User: The target is a PilZ domain-containing protein from Hyphomonas: MTTMNRRGRRTQLAETGLIRIGLFRKLQCEIRDVSPGGARIVIPEGAELPEEFRMRLPHFKTPRHCIRRWQCGSETGVEFKQD

The starting nanobody is: QVQLVESGGGLVQAGGSLRLSCAASGNISDSYLMGWYRQTPGSQRELVATILMYKGEPAGNTNYVDSVKGRFTISGDNAKNTVYLQMSSLKPEDTAVYYCNLDQIVLFFRIKDNYWGQGTQVTVSS

The two are predicted to dock like this:
């Protein structure tokens, strides 16, 4: 298991995720921190996320099935569910 | 393991102001979500305001319920692990018990533990 540490490592570099909602909706987000089991992301202000969605991330070969675990303003913690 | 101490509630006339404080102590995670909820008899607790807190860093994003936007401001003092709710332009509808809440965040996404204060009464007379 790869563990990511907030303290000054590349976790401060924003990377882009692509959230897919249904057949037609896509939403870009910033990925602020990533761990094997989930991520902290920033979504556009005013955007709405369902509780579950798929997200394509850099460095992952397939989209992840995500569960929204917490949210504060535009910042959201998501867990990667095993399919 | 985490204790929350609330203060600052009371009785105030409509249009007035109050400042609530909540100090967290104990073994707190590096990231945590802190804030205020309120409850009237017969209703569920409703979110008022939250703020992301980071140990050793300035406080992060905030969130407010629509009914308090522009009137209430949540802020954090990360040196004291304390959050404040500045309540202005108070209305009788703001009368409730206000509860401090803290959610510990680990691995960026997981809520590890959740803590509540004992609650403090805010009463706004017309």
């Amino acid at each position: 298991m790869t563990t990511m540490n907030r303290r000054g490592r590349r976790t401060q570099l924003a990377e882009t995720g692509l959230i897919r909602i249904g057949l037609f909706r896509k939403l870009q987000c910033e990925i602020r921190d990533v761990s094997p089991g989930g991520a902290r992301i920033v979504i556009p202000e005013g955007a709405e996320l369902p509780e579950e969605f798929r997200m394509r991330l850099p460095h992952f070969k397939t989209p992840r099935h995500c569960i929204r675990r917490w949210q504060c303003g535009s910042e959201t913690g998501v867990e990667f569910k095993q399919d | 393991q985490v204790q929350l101490v609330e203060s600052g509630g009371g009785l105030v006339q409509a249009g007035g102001s109050l400042r609530l404080s909540c100090a967290a102590s104990g073994n707190i995670s590096d990231s945590y979500l802190m804030g205020w909820y309120r409850q009237t008899p017969g209703s569920q607790r409703e979110l008022v305001a939250t703020i992301l807190m980071y140990k050793g860093e300035p406080a992060g994003n905030t969130n407010y319920v629509d009914s308090v936007k522009g009137r209430f401001t949540i802020s954090g003092d990360n040196a004291k692990n304390t959050v404040y709710l500045q309540m202005s332009s108070l209305k009788p509808e703001d009368t409730a018990v206000y509860y401090c809440n803290l959610d510990q965040i680990v691995l960026f996404f997981r809520i590890k533990d959740n803590y509540w204060g004992q609650g403090t009464q805010v009463t706004v007379s017309s």

Reply: All structures and outcomes here are computed predictions for the binding interface, not measurements.

User: Where does S31W+I105L, numbered sequentially along the nanobody, stand relative to the starting design?

Reply: About level in predicted binding, so the start remains the current lead. In CDR1, W31 reaches target R40, where serine had no steady contact. In CDR3, L105 rests on target W70 as isoleucine did. Binder L52 trades target C72 and E75 for R40, so gains and losses may cancel.

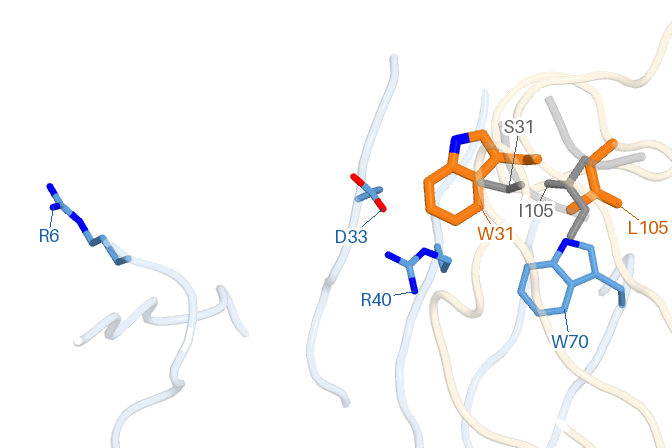
S31W+I105L is shown with old side chains gray, new ones orange, and target R6, D33, R40 and W70 blue. These views use one predicted model apiece and draw its polar contacts as dashes; some don't hold up in repeat predictions, and the text doesn't count them.

User: Say whether D30I+L107V raises predicted binding.

Reply: It doesn't; predicted binding falls sharply. Binder D30 in CDR1 has no steady partner, while L107 in CDR3 makes a backbone hydrogen bond to target S35. The variant cannot be placed reliably on the target, so contacts don't explain the loss.

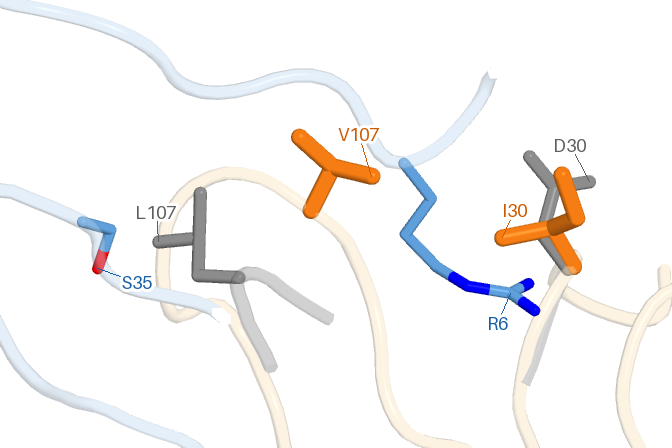
D30I+L107V is overlaid on the lead's pose, with target R6 and S35.

User: Would you expect L33G+L52A to destabilise the complex?

Reply: Yes, severe destabilisation is predicted. Binder L33 in CDR1 lies against target C72, and L52 in CDR2 covers target W70, C72 and E75. No dependable pose emerges, plausibly because glycine and alanine are too small to cover this patch of strand.

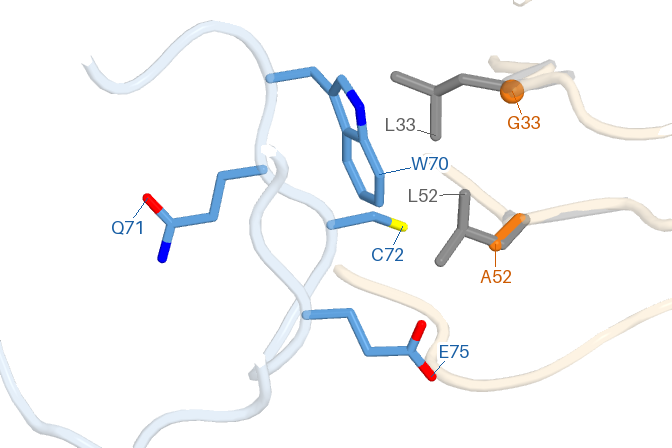
L33G+L52A is overlaid on the lead's pose, with target W70, C72 and E75.

User: Could L33T+F109P cost the binder some of its grip?

Reply: Yes, the modelled grip loosens greatly, and the pose is uncertain. In the lead, CDR3's F109 lies across target G37, G38, G77, V78 and E79, with a backbone hydrogen bond to W70. Proline removes the aromatic ring and constrains the backbone, while threonine brings polarity beside target C72. Either could be responsible.

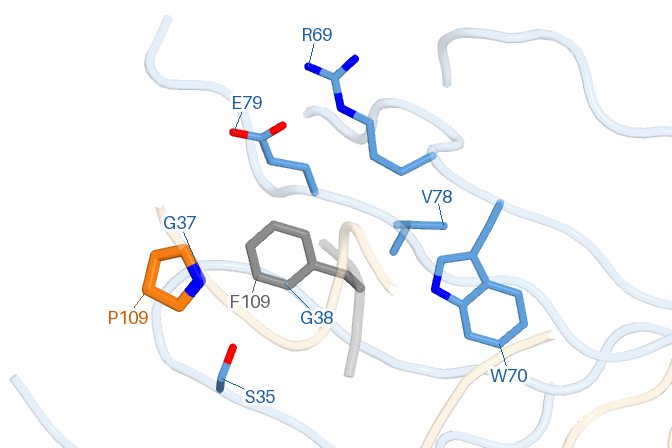
F109P is overlaid on the lead's pose, with target G37, G38, W70, V78 and E79.

User: Does L33I+I51Y undermine what the current lead does well?

Reply: No, it is predicted to build on it, and becomes the current lead. Binder I33 keeps target C72 and adds W70, suggesting that isoleucine's branching fits better here. Position 51 in CDR2 only grazes target C72 before and after. Binder Y54 also gains a hydrogen bond to target D33 and packing against R40. Neither replacement can be credited alone.

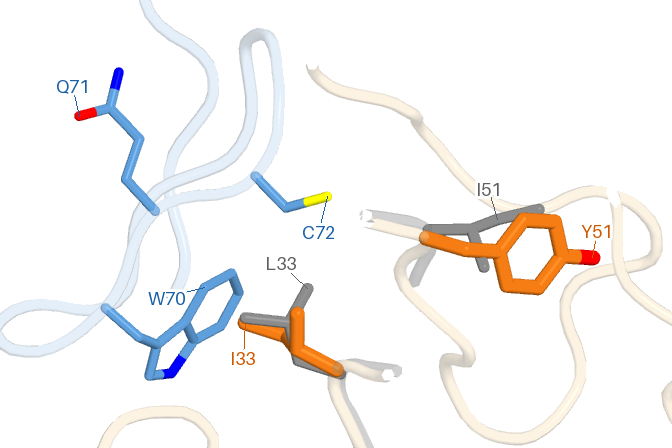
L33I+I51Y is shown with target W70, Q71 and C72.

User: Does D103L+F108V reduce affinity?

Reply: No, predicted affinity increases, and both replacements carry forward. Position 103 in CDR3 has no steady contact either way. Binder F108 touches target D33, V34, S35 and A39; the smaller valine sits against A39 and R40, keeping the backbone hydrogen bond to W70. Binder K55 now forms a salt bridge with target D33, perhaps using room the ring vacates, and binder N61 hydrogen-bonds to target E75.

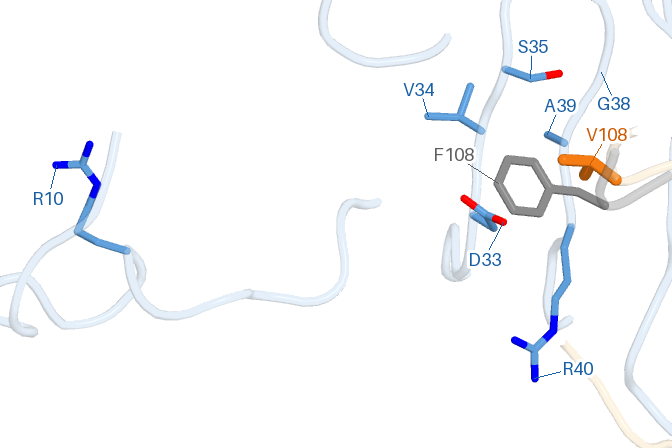
F108V is shown with target D33, V34, S35, A39 and R40.

User: Where does Y51L+V108E stand against the current lead?

Reply: Far behind in predicted binding. Binder position 51 still only brushes target C72. E108 gains a hydrogen bond to target S35, but loses valine's contact with R40 and brings a negative charge close to target D33. Repulsion between the acids is a likely cause.

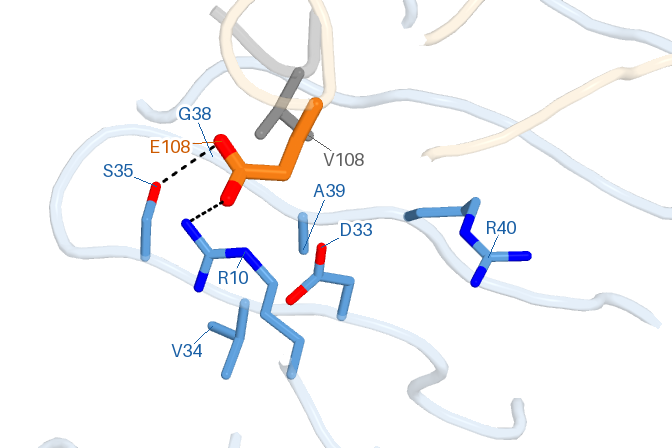
V108E is shown with target D33, S35, A39 and R40.

User: Say whether L52E+Y54Q raises predicted binding.

Reply: It doesn't; computed binding drops steeply, with no trustworthy pose. Glutamate puts a charge where binder L52 meets target W70, C72 and the acidic E75. Glutamine removes the Y54 ring that lies against target D33 and R40. Both repulsion and lost packing could contribute.

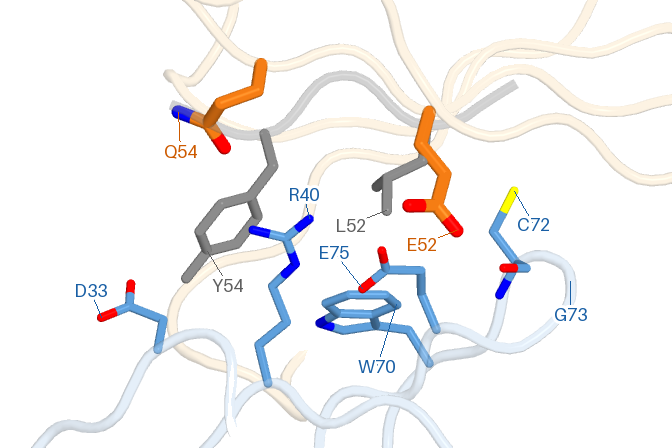
L52E+Y54Q is overlaid on the lead's pose, with target D33, R40, W70, C72 and E75.

User: Would you expect I33T+A59Y to destabilise the complex?

Reply: Yes, the complex is predicted to be less stable. Binder T33 keeps target C72 but loses W70, probably because threonine offers less nonpolar reach. In CDR2, A59 skims target R40 and E75, while tyrosine skims only R40, so its bulk appears to add little.

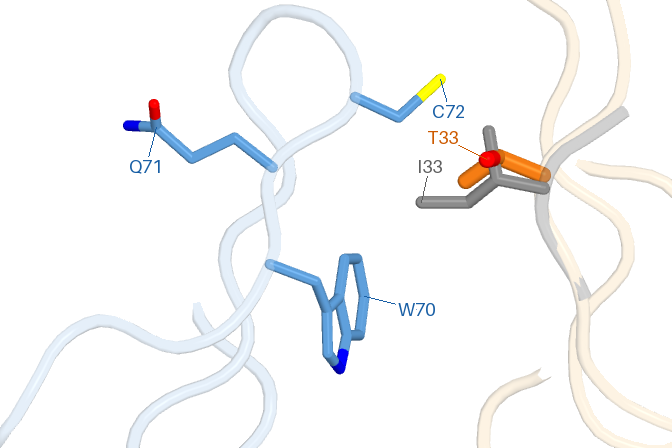
I33T is shown with target W70, Q71 and C72.

User: Could Y51F+L52Y cost the binder some grip?

Reply: Yes, the predicted grip is much looser, and the binder has no reliable placement. Binder Y51, which loses its hydroxyl, hardly meets target C72, whereas L52 fits against W70, C72 and E75. Tyrosine may be too bulky for that spot, though the pair doesn't isolate its effect.

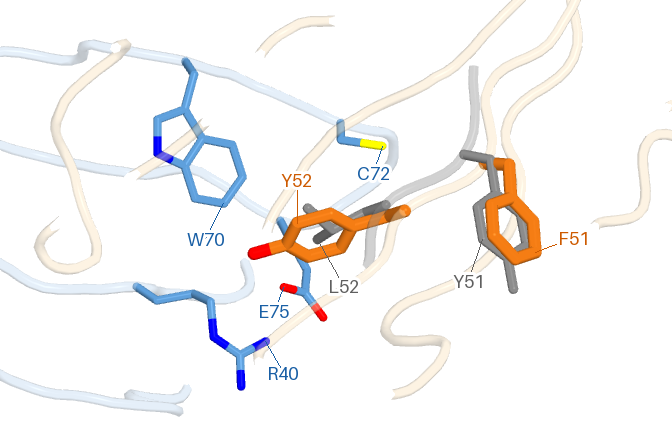
Y51F+L52Y is shown with target R40, W70, C72 and E75.

User: Does V108G+F109G undermine the current lead's strengths?

Reply: Yes, badly, according to the prediction. The glycines make backbone hydrogen bonds to target D33, A39 and W70, but the packing of valine against A39 and R40 and of phenylalanine against G37, G38, V78 and E79 disappears. Binder K55 loses its salt bridge, and binder E57 approaches the like-charged target E75. Adjacent glycines may also make CDR3 too flexible.

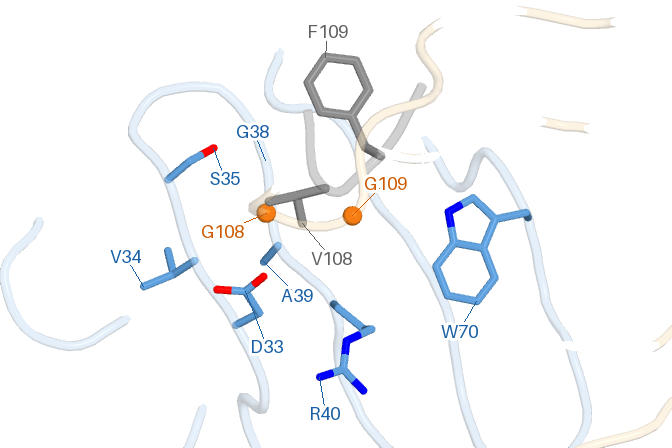
V108G+F109G is shown with target D33, G38, A39, R40 and W70.

User: Where does T50R+L107F stand relative to the current lead?

Reply: Roughly level in predicted binding, so neither replacement is kept. In CDR2, T50 grazes target C72, while the longer arginine hydrogen-bonds to the backbone of target Q71. Binder L107 only brushes target S35 in this lead, and phenylalanine finds no steady partner. Both positions seem peripheral.

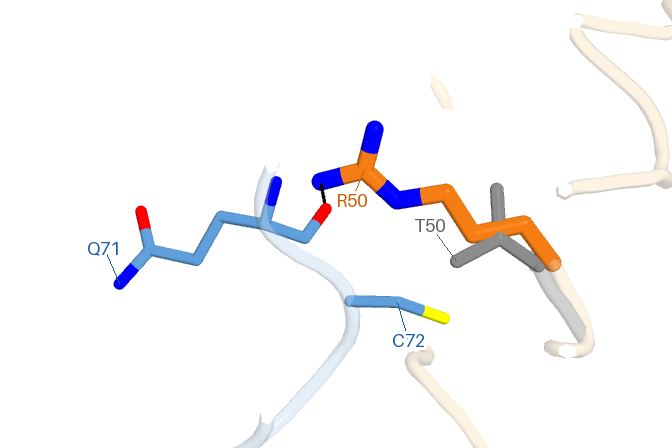
T50R is shown with target Q71 and C72.

User: Say whether I105A+I111F raises predicted binding.

Reply: It doesn't; predicted binding is far weaker. Both CDR3 isoleucines rest against target W70 in the lead. Alanine may leave a gap there and phenylalanine may crowd the tryptophan, but the variant's pose is too uncertain to tell.

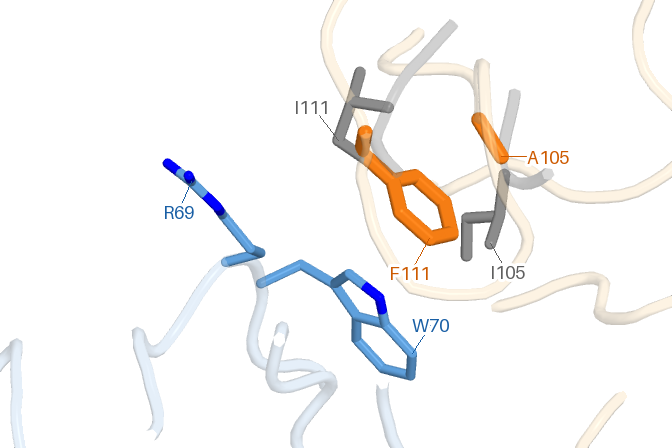
I105A+I111F is overlaid on the lead's pose, with target R69 and W70.

User: Would you expect I33T+Y54L to destabilise the complex?

Reply: Yes, a large loss of stability is expected, and no pose is convincing. Threonine again replaces the isoleucine against target W70 and C72, and leucine cannot reproduce binder Y54's hydrogen bond to target D33. The drop exceeds that of I33T+A59Y, suggesting that Y54 matters.

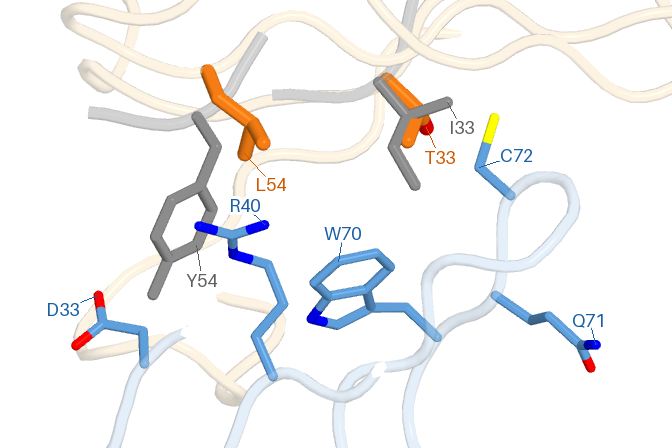
I33T+Y54L is overlaid on the lead's pose, with target D33, R40, W70 and C72.

User: Could Y54R+L103I loosen the binder's grip?

Reply: Yes, the modelled grip loosens. Binder position 103 still has no steady contact. R54 forms a salt bridge with target E75, but gives up tyrosine's hydrogen bond to target D33 and sits near the positive R40. Binder K55 also loses its bridge to target D33. These costs seem to outweigh the new pairing.

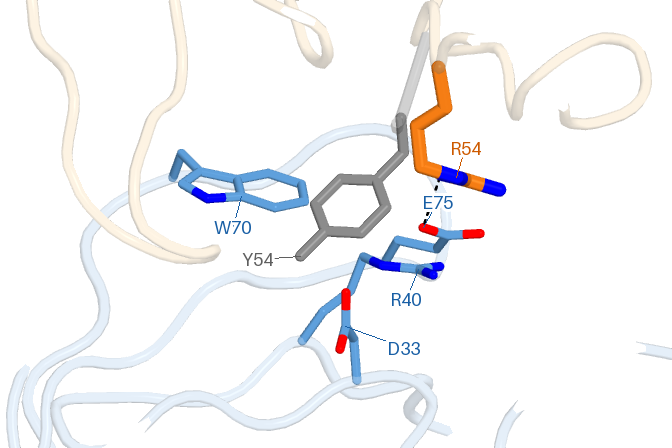
Y54R is shown with target D33, R40, W70 and E75.

User: Does M53L+I111V undermine what the current lead does well?

Reply: No, it is predicted to improve on it, and becomes the current lead. Position 53 in CDR2 has no steady contact with either side chain. Binder I111 rests on target W70, whereas the shorter valine only skims R69 and W70, and binder N61 loses its contacts with target E75. The contacts don't explain this gain.

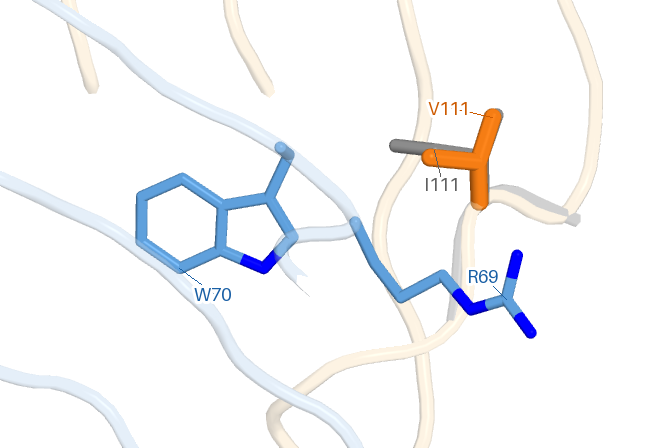
I111V is shown with target R69 and W70.

User: Does T50P+F109A reduce affinity?

Reply: No, predicted affinity seems steady, and the lead stays unchanged. Binder P50 settles against target C72, which threonine only grazed. A109 touches target G77 and V78 in place of the ring's broader footprint. Binder R110 gains a salt bridge with target E79, and binder V111 packs against target R69 and W70, which may compensate.

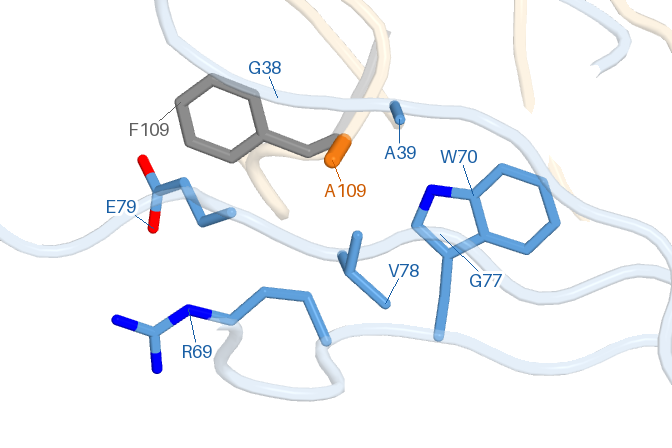
F109A is shown with target G38, W70, G77, V78 and E79.

User: Does Y51N+Y54R lower affinity for the target?

Reply: Yes, predicted affinity decreases. Binder position 51 remains at the fringe of target C72. R54 again pairs with target E75 while sitting near R40, and both tyrosine's hydrogen bond and binder K55's salt bridge to target D33 are lost. The same pattern with a different accompanying replacement points toward arginine as the cause.

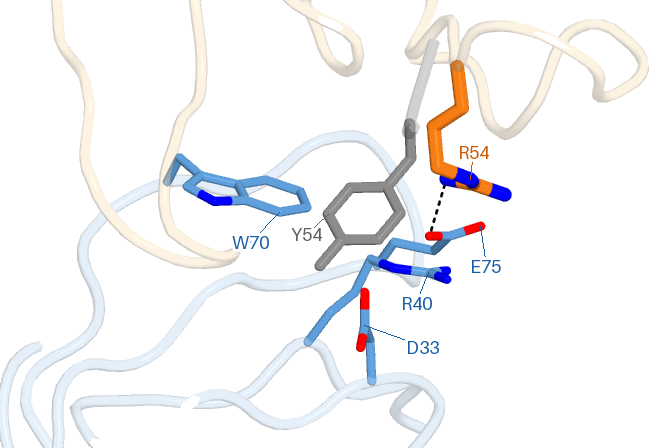
Y54R is shown with target D33, R40, W70 and E75.

User: Which design is best overall?

Reply: The one carrying L33I+I51Y+M53L+D103L+F108V+I111V, which has a confidently modelled interface and is predicted to bind far better than the start.

Its sequence is: QVQLVESGGGLVQAGGSLRLSCAASGNISDSYIMGWYRQTPGSQRELVATYLLYKGEPAGNTNYVDSVKGRFTISGDNAKNTVYLQMSSLKPEDTAVYYCNLLQIVLVFRVKDNYWGQGTQVTVSS

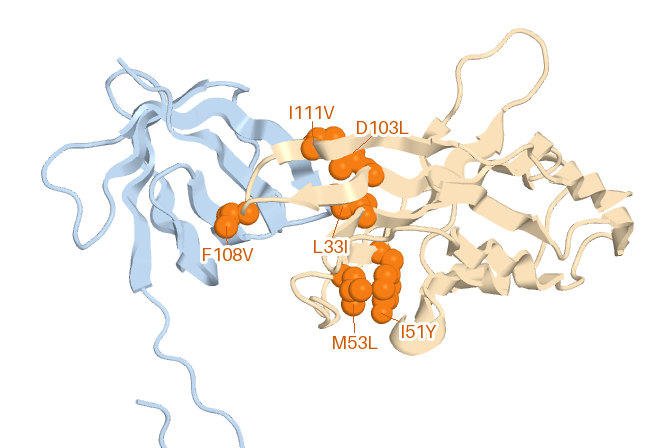
The final complex is shown with the target pale blue, the binder pale orange, and side chains that differ from the start as orange spheres.

User: What does this target want from a binder?

Reply: The predictions favor medium-sized aliphatic side chains around target W70 and C72, supplied by binder I33, L52 and I105. At target D33 and R40, they favor binder Y54 for its ring and hydrogen bond, with K55 providing a salt bridge. A compact valine at binder 108 suits target A39 and R40 while preserving the backbone bond to W70. Binder F109 covers the patch around target G38 and V78, although alanine is tolerated alongside T50P.

They disfavor small or polar residues at binder 33, shrinking, enlarging or charging 52, arginine at 54, an acid at 108, glycines at both 108 and 109, and I105A+I111F. Because every variant pairs replacements, these preferences for individual positions remain inferences.